Mutating a minibinder against N-(5'-phosphoribosyl)anthranilate isomerase

The surface covered by this 66-residue minibinder is a patch of loops, bordered by strand and helix, on N-(5'-phosphoribosyl)anthranilate isomerase from Nocardiaceae. All structures here were modeled, and all binding outcomes are predictions from those models rather than measurements.

Target: MPVRAKLCGIRSESDLRIAIDAGADAVGFIAGVTHVSEDALDTDRAAWLAGQTPPFVTRVLVTHLGSAEAILELAEHVDVDAVQIHGLVTGETVRQVRSASTHRIIRAVHVTGPEAVGIARAAAADCDAVLLDSRTTDRLGGTGRTHDWSVSAAIVDELRVLGRPVILAGGLNTANVGDAIRKVRPFAVDVNSGVEHPSGDKSADACADFVTSARLALP

Starting binder: MNITAEELYEKFVAQSRREGTATEEDYAQARAVIDADGPTADELFNQIMVHFDPDDYPELVEALRA

Predicted complex (target, then binder):
């Protein structure tokens, strides 16, 4: 069963074409950030790139905005298929966005330890899919490693009972995505910087290898 | 050590103000989560760190581990 691949942080037409040519199932546009981000787009640029994305590639708006009104306004302008709520928000805010929106809602959950299982379960009630971000786990674990995926695997097992897809993110790259998929068995994997040149532009070879590795990881 | 979400919040605000790493909106959003959702300190830390790098908050990380 092939695992889907989302290529996030698309910031140019060149990045978008690279992601499409790599066979990405989804692309991510980051807009509405509350902190400095090299990948963040202004609203008009995000809308332009979303409009250049062909059918059969899911367009995901990734936002750090903290209010339902702000998130909905941005999502209406950018015209995407799904909204990934990555900000510091209440459960009520997530529910408000989902009930008022025609978009599919992805809620990001940081995986820092076993307590993330309960957090993911609660988030799953309010959204269409849960994205697991292990950046914080890397920092708390010291060295930026993402190979301790036991908590993420437990979350996938838990949310499978609820029928909620899980997207595994955080520190993935072409070298580790196969192992991550075999251990976690997620619905999809997400990558941003792990397929970039040092400049921050997408690498065509890395993107293609990532998608291929994700597709072939399970027999 | 079992710090509360309130204690973690206080440490987050104090350090962020010293270093200029967060805004009043960040503080208000964290407060709203505490009031609405009643998280543990670990749960609050996980949610705050969607915006921040834990390496920039060693005092919080140490408090959770102690």
């Amino acid at each position: 069963m092939p695992v889907r691949a989302k290529l996030c942080g698309i910031r140019s037409e060149s990045d978008l074409r690279i992601a499409i040519d790599a066979g990405a199932d989804a692309v991510g546009f980051i807009a509405g950030v509350t902190h400095v981000s090299e990948d963040a787009l202004d609203t008009d640029r995000a809308a332009w790139l979303a409009g250049q994305t062909p059918p059969f590639v899911t367009r995901v708006l990734v936002t750090h905005l903290g209010s339902a009104e702000a998130i909905l306004e941005l999502a209406e302008h950018v015209d995407v298929d799904a909204v990934q709520i990555h900000g510091l928000v209440t459960g009520e805010t997530v529910r408000q966005v989902r009930s008022a929106s025609t978009h599919r809602i992805i809620r990001a959950v940081h995986v820092t330890g076993p307590e993330a299982v309960g957090i993911a379960r609660a988030a799953a009630a309010d959204c269409d899919a849960v994205l697991l971000d292990s950046r914080t786990t890397d920092r708390l674990g010291g060295t930026g490693r993402t190979h301790d995926w036991s908590v993420s695997a437990a979350i996938v097992d838990e949310l499978r009972v609820l029928g909620r897809p899980v997207i595994l993110a955080g520190g993935l790259n072409t070298a580790n995505v196969g192992d991550a998929i075999r251990k976690v068995r997620p619905f999809a994997v997400d990558v941003n910087s792990g397929v970039e040149h040092p400049s921050g532009d997408k690498s065509a070879d890395a993107c293609a290898d990532f998608v291929t590795s994700a597709r072939l990881a399970l027999p | 050590m079992n710090i509360t979400a309130e204690e973690l919040y206080e440490k987050f605000v104090a350090q962020s103000r010293r270093e200029g790493t967060a805004t009043e909106e960040d503080y208000a959003q964290a407060r709203a989560v505490i009031d609405a959702d009643g998280p543990t300190a670990d749960e609050l830390f996980n949610q705050i760190m969607v915006h921040f790098d834990p390496d920039d908050y060693p005092e919080l990380v140490e408090a959770l581990r102690a």

The starting design, the initial running best, met the target mainly through its second and third helices. Below, mutated residues are always the binder's, and the partners they touch are the target's.

1. D26E+N46M+F52Y changed an aspartate hydrogen-bonded to H35, an asparagine against T112 and I119, and a phenylalanine against H35. As a result, predicted affinity decreased. The model could not place the binder reliably. All three side chains grew, so crowding was one possibility.

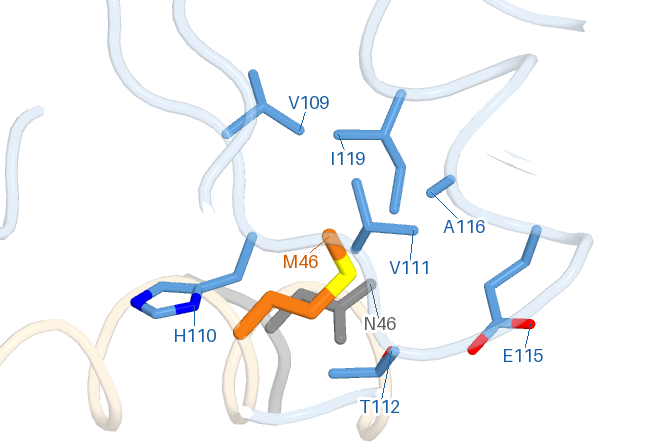
N46M near target H110, T112 and I119, with the old side chain gray, the new one orange and target residues blue. Only one of the repeated predictions is pictured each time, with dashes for its possible hydrogen bonds; the description keeps to bonds found in a majority of the models.

2. Q29I+A36G+N46Q+R65I replaced residues resting on L88, T90, T112/I119 and L140, respectively. Against the target, this made for a worse predicted binder. No dependable complex emerged, though glycine may have loosened helix 2 and glutamine may have been too long for position 46.

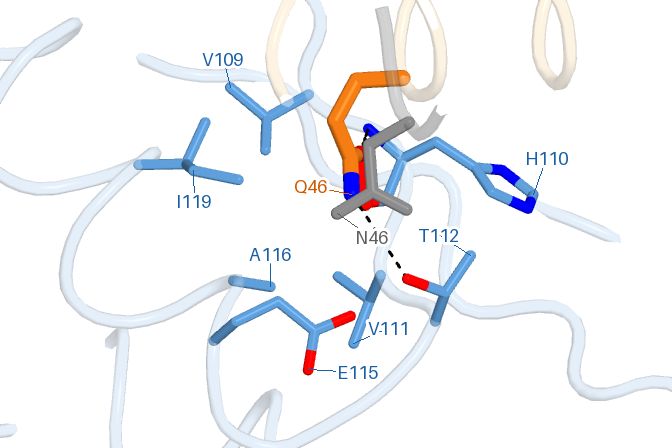
N46Q beside target H110, T112 and I119.

3. In N46S+D56E+V61D, N46 had touched T112 and I119, V61 had touched L140, and D56 had no lasting partner. The combination was predicted to improve binding and became the running best. S46 hydrogen-bonded to the H110 backbone while keeping I119, and D61 formed a salt bridge with R139. Binder T23 and D26 also gained hydrogen bonds to T34, with D26 leaving H35. A small hydroxyl may have let helix 3 settle against the strand, but serine was not tested alone.

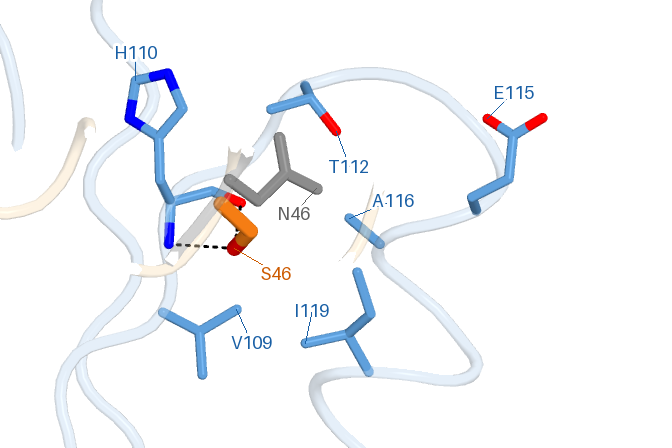
N46S beside target H110, T112 and I119.

4. D26N+S46T+R65E altered the hydrogen-bond partners of T34 and the H110 backbone, plus an arginine near the like-charged R139. In the prediction, this variant underperformed the running best. N26 kept its bond and E65 only grazed R139. T46 leaned on H110 without the backbone bond, perhaps hindered by its extra methyl.

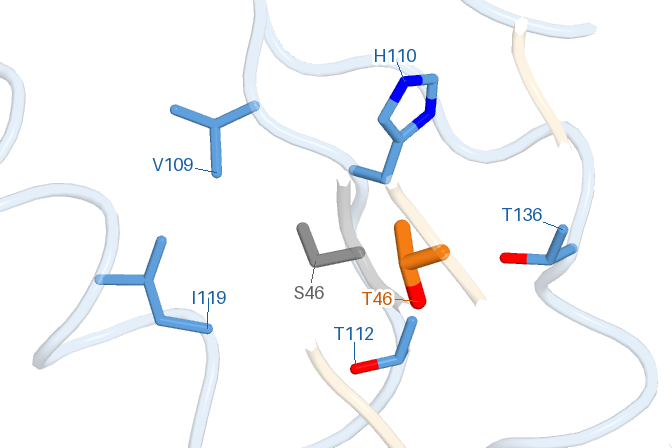
S46T beside target H110 and I119.

5. Q15H+Q47M+E62A changed a glutamine brushing L88, V89 and R107, and two residues with no steady contact. The set seemed to help predicted binding greatly and was carried forward. M47 made only light contacts, and H15 and A62 no steady ones. Binder H51 gained a backbone hydrogen bond with H64, but the contacts did not explain so large a gain.

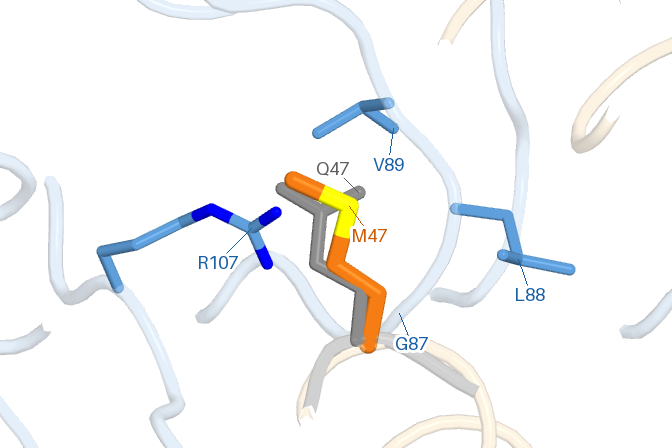
Q47M beside target G87, L88, V89 and R107.

6. M47E+F52Y+D53E involved the methionine skimming G87–V89 and R107, the phenylalanine on H35, and an aspartate without a partner. Placed in the running best, it seemed highly unfavorable to predicted binding. The binder's position became uncertain. A carboxylate at 47 may have been poorly suited to the loop's backbone carbonyls.

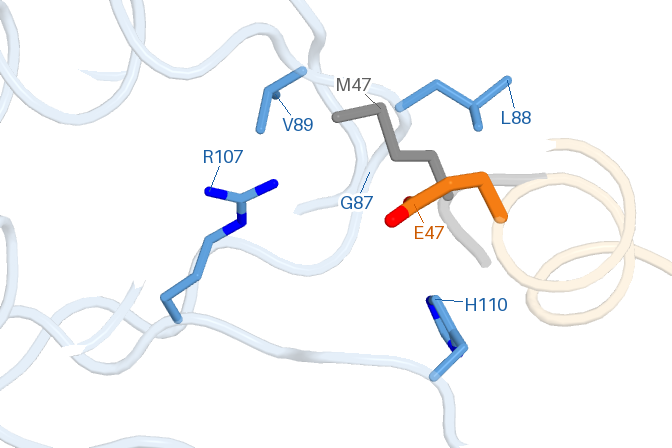
M47E beside target G87, L88, V89 and R107.

7. In E25L+A30V+D37G, E25 had rested on T34, A30 had grazed L88, and D37 had touched T90 and hydrogen-bonded to the G91 backbone. Predicted affinity fell sharply. L25 kept T34 and V30 packed against L88, but G37 lost both contacts, and binder Q29 let go of H64 and G66. Added hydrophobic contact apparently did not compensate for those polar anchors.

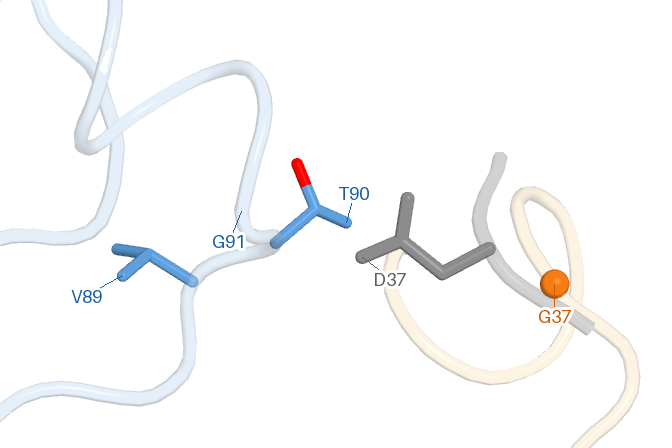
D37G beside target T90 and G91.

8. I48L+V50P+F52Y changed a light contact with L88, a valine nestled against H86 and A108–H110, and the phenylalanine on H35. This made for a much worse predicted binder, with no reliable placement. Proline lacks a backbone NH and could have distorted helix 3, where V50's backbone had hydrogen-bonded to H86.

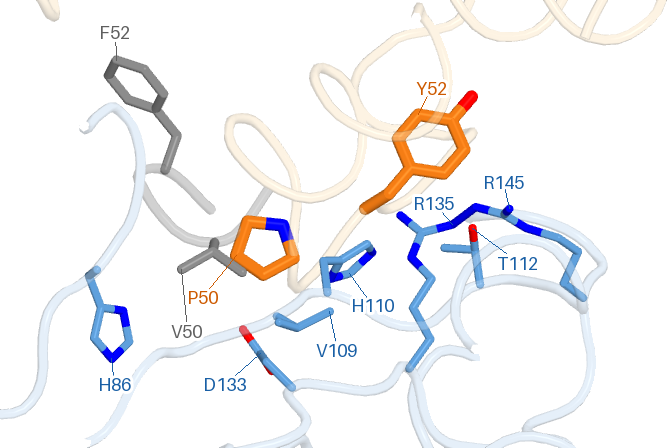
V50P and F52Y overlaid on the earlier pose, with target H86, V109, H110 and R135.

9. A30I+D42E+S46D replaced an alanine grazing L88, an aspartate against E115, and the serine bonded to the H110 backbone. It was predicted to impair binding severely, and the model found no convincing complex. Aspartate cannot donate a hydrogen bond as serine can, and it added negative charge near E115.

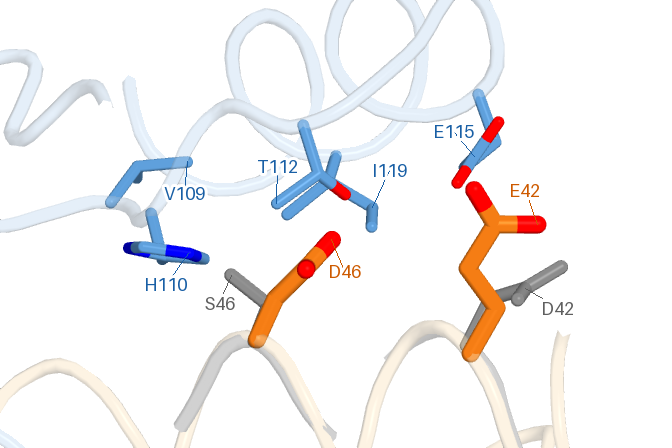
S46D and D42E overlaid on the earlier pose, near target H110, E115 and I119.

10. In A32L+D37N+M49R+F52H, the old residues had, respectively, brushed T90, held T90/G91, rested on H110 and rested on H35. The variant's predicted binding fell far short of the running best. With no trustworthy pose and several contacts changed together, the cause stayed unclear.

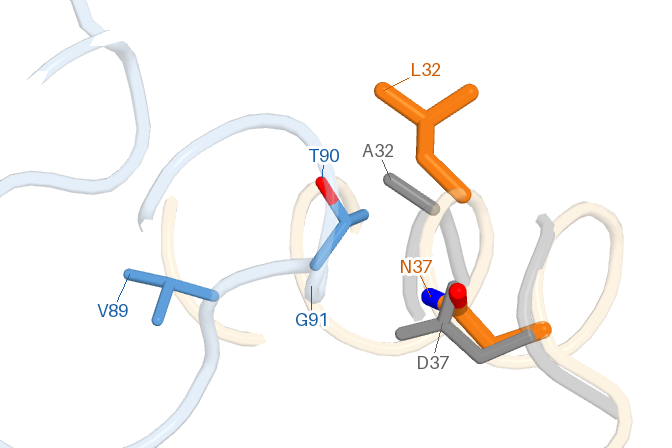
D37N and A32L overlaid on the earlier pose, near target V89, T90 and G91.

11. T23E+E43S+F52R changed a threonine bonded to the T34 backbone, a glutamate against I119, and the phenylalanine on H35. The set seemed to hurt predicted binding badly. The binder shifted, E23 lost its partner, and S43 and R52 made only glancing contacts. Losing both the hydrogen bond and the aromatic ring plausibly loosened the grip on the T34–H35 loop.

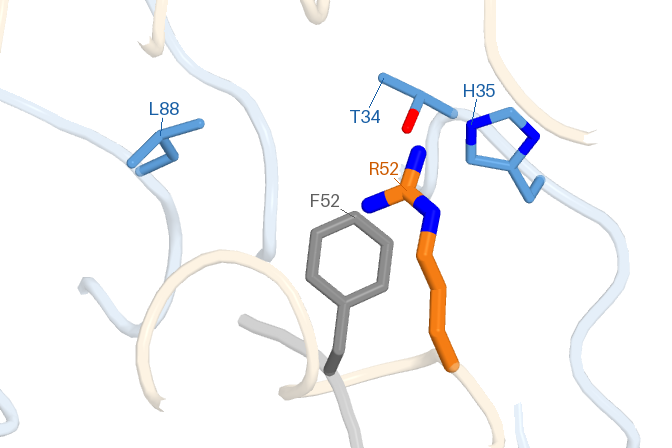
F52R beside target T34, H35 and L88.

12. In V50T+H51L+D61K, V50 had touched H86 and A108–H110, and H51 had hydrogen bonds to T34, H35 and H64 while resting on G87 and L88. D61 no longer had a steady partner. The combination seemed strongly unfavorable to predicted binding. In a shifted pose, T50 kept only H86 and K61 found no partner. L51 packed where histidine had but made no hydrogen bonds, suggesting that filling the space was insufficient.

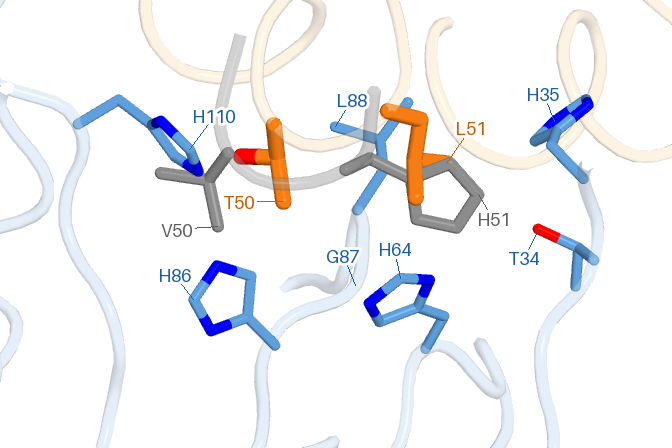
H51L and V50T among target T34, H35, H64, H86, L88 and H110.

13. T21I+A28R+M47Q+D53K changed light contacts with H35 (T21) and with G87–V89 and R107 (M47), plus two positions without partners. Predicted affinity increased, and this became the running best. The restored Q47 now hydrogen-bonded to the G87 and V89 backbone, which suits an amide. I21 still grazed H35, R28 had no partner, and K53 brushed target I30, H86 and R135. Since both directions of the swap at 47 accompanied predicted gains, the other mutations may have mattered as much.

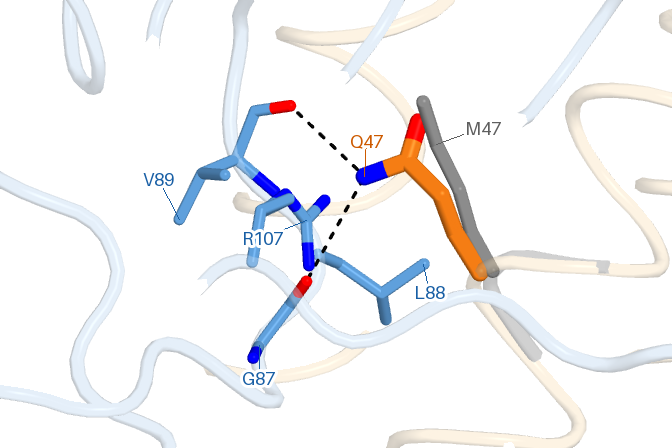
M47Q beside target G87, L88, V89 and R107.

14. In E25T+S46N+H51F+Y57L, E25 had touched T34, S46 had held H110 and I119, H51 had bonded to T34, H35 and H64, and Y57 had touched H35 and bonded to the V36 backbone. This made for a far worse predicted binder. The pose moved, although T25 kept T34 and N46 bonded to H110 and T112. F51 retained only packing on H35 and L88, and L57 lost contact. The missing hydrogen bonds at 51 and 57 were the likelier cause.

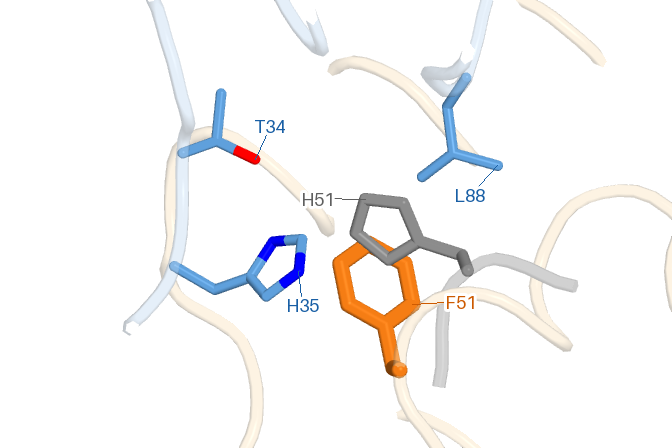
H51F near target T34, H35 and L88, with the old binder overlaid on the new pose.

15. D37N+I48L+D55N changed the aspartate at T90/G91, an isoleucine grazing L88, and an aspartate salt-bridged to R135. It was predicted to impair binding. L48 packed against L88, but N37 lost contact, N55 merely brushed T137, and binder V33 and A36 came off T90. Both charges may have mattered, since an amide cannot form a salt bridge and accepts a backbone NH more weakly.

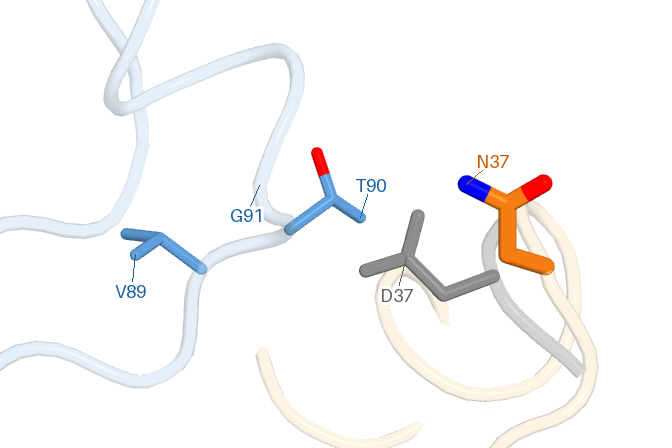
D37N beside target V89, T90 and G91.

16. D26H+V33K+D61S replaced the aspartate bonded to T34, a valine against L88–T90, and an aspartate without a partner. The variant was predicted to underperform the running best by a wide margin, and could not be placed reliably. Lysine may have put a charge into a largely nonpolar contact.

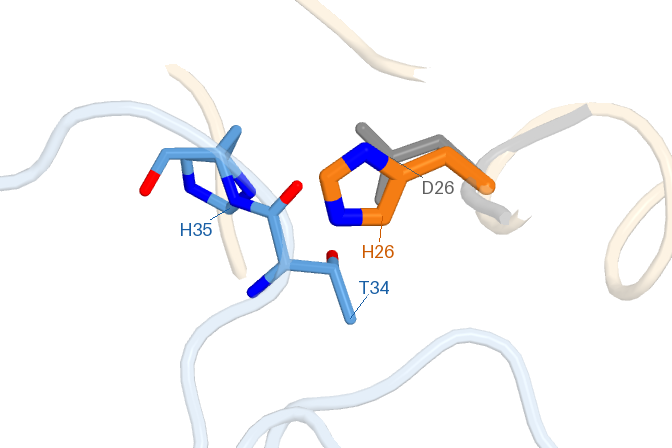
D26H overlaid on the earlier pose, near target T34 and H35.

17. In Q29L+I48S+E56Q+D61T, Q29 had bonded to the H64 backbone and touched G66 and L88, and I48 had grazed L88. E56 had bonded to the E38 backbone despite acidic E38 and D39, while D61 had no partner. The set seemed to hurt predicted binding greatly, leaving no dependable complex. Leucine could not supply Q29's hydrogen bond, and serine at 48 may have weakened the binder's core.

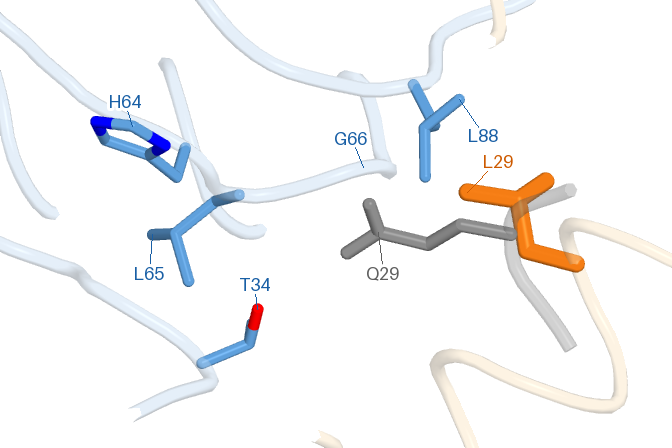
Q29L overlaid on the earlier pose, near target H64, G66 and L88.

The best overall was design 13, predicted to bind far better than the start, with a confidently modeled interface. It carried Q15H+T21I+A28R+N46S+D53K+D56E+V61D+E62A.

Final binder: MNITAEELYEKFVAHSRREGIATEEDYRQARAVIDADGPTADELFSQIMVHFKPDEYPELDAALRA

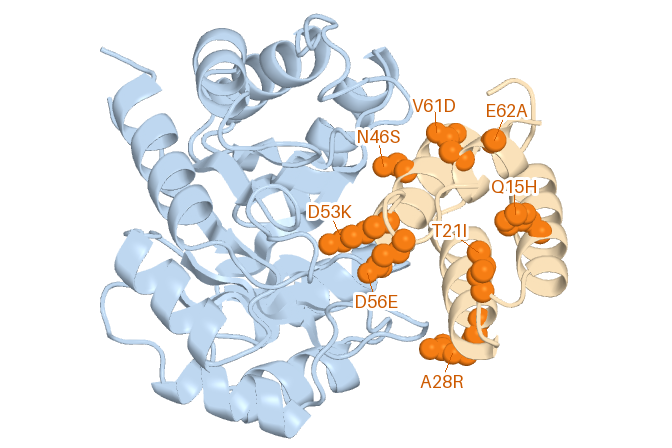
The final complex, with the target pale blue, the binder pale orange and side chains differing from the start as orange spheres.

Because mutations came in groups, preferences at single positions remain inferences. The predictions favored polar binder side chains that hydrogen-bond to the target's backbone: T23 to T34, Q29 to H64, D37 to G91, a small S46 to H110, Q47 to G87 and V89, and Y57 to V36. At the center they favored H51, which both packed and hydrogen-bonded, supported by D26 at target T34 and D55 at target R135. Nonpolar side chains suited binder V33 against target L88–T90, V50 against target H86 and A108–H110, and F52 against target H35.

The predictions argued against larger or acidic residues at binder position 46, hydrophobic replacements for Q29 or H51, lysine at 33, proline or threonine at 50, and removing the charge at 37. Every design that replaced F52, even with tyrosine, was also predicted to bind less well.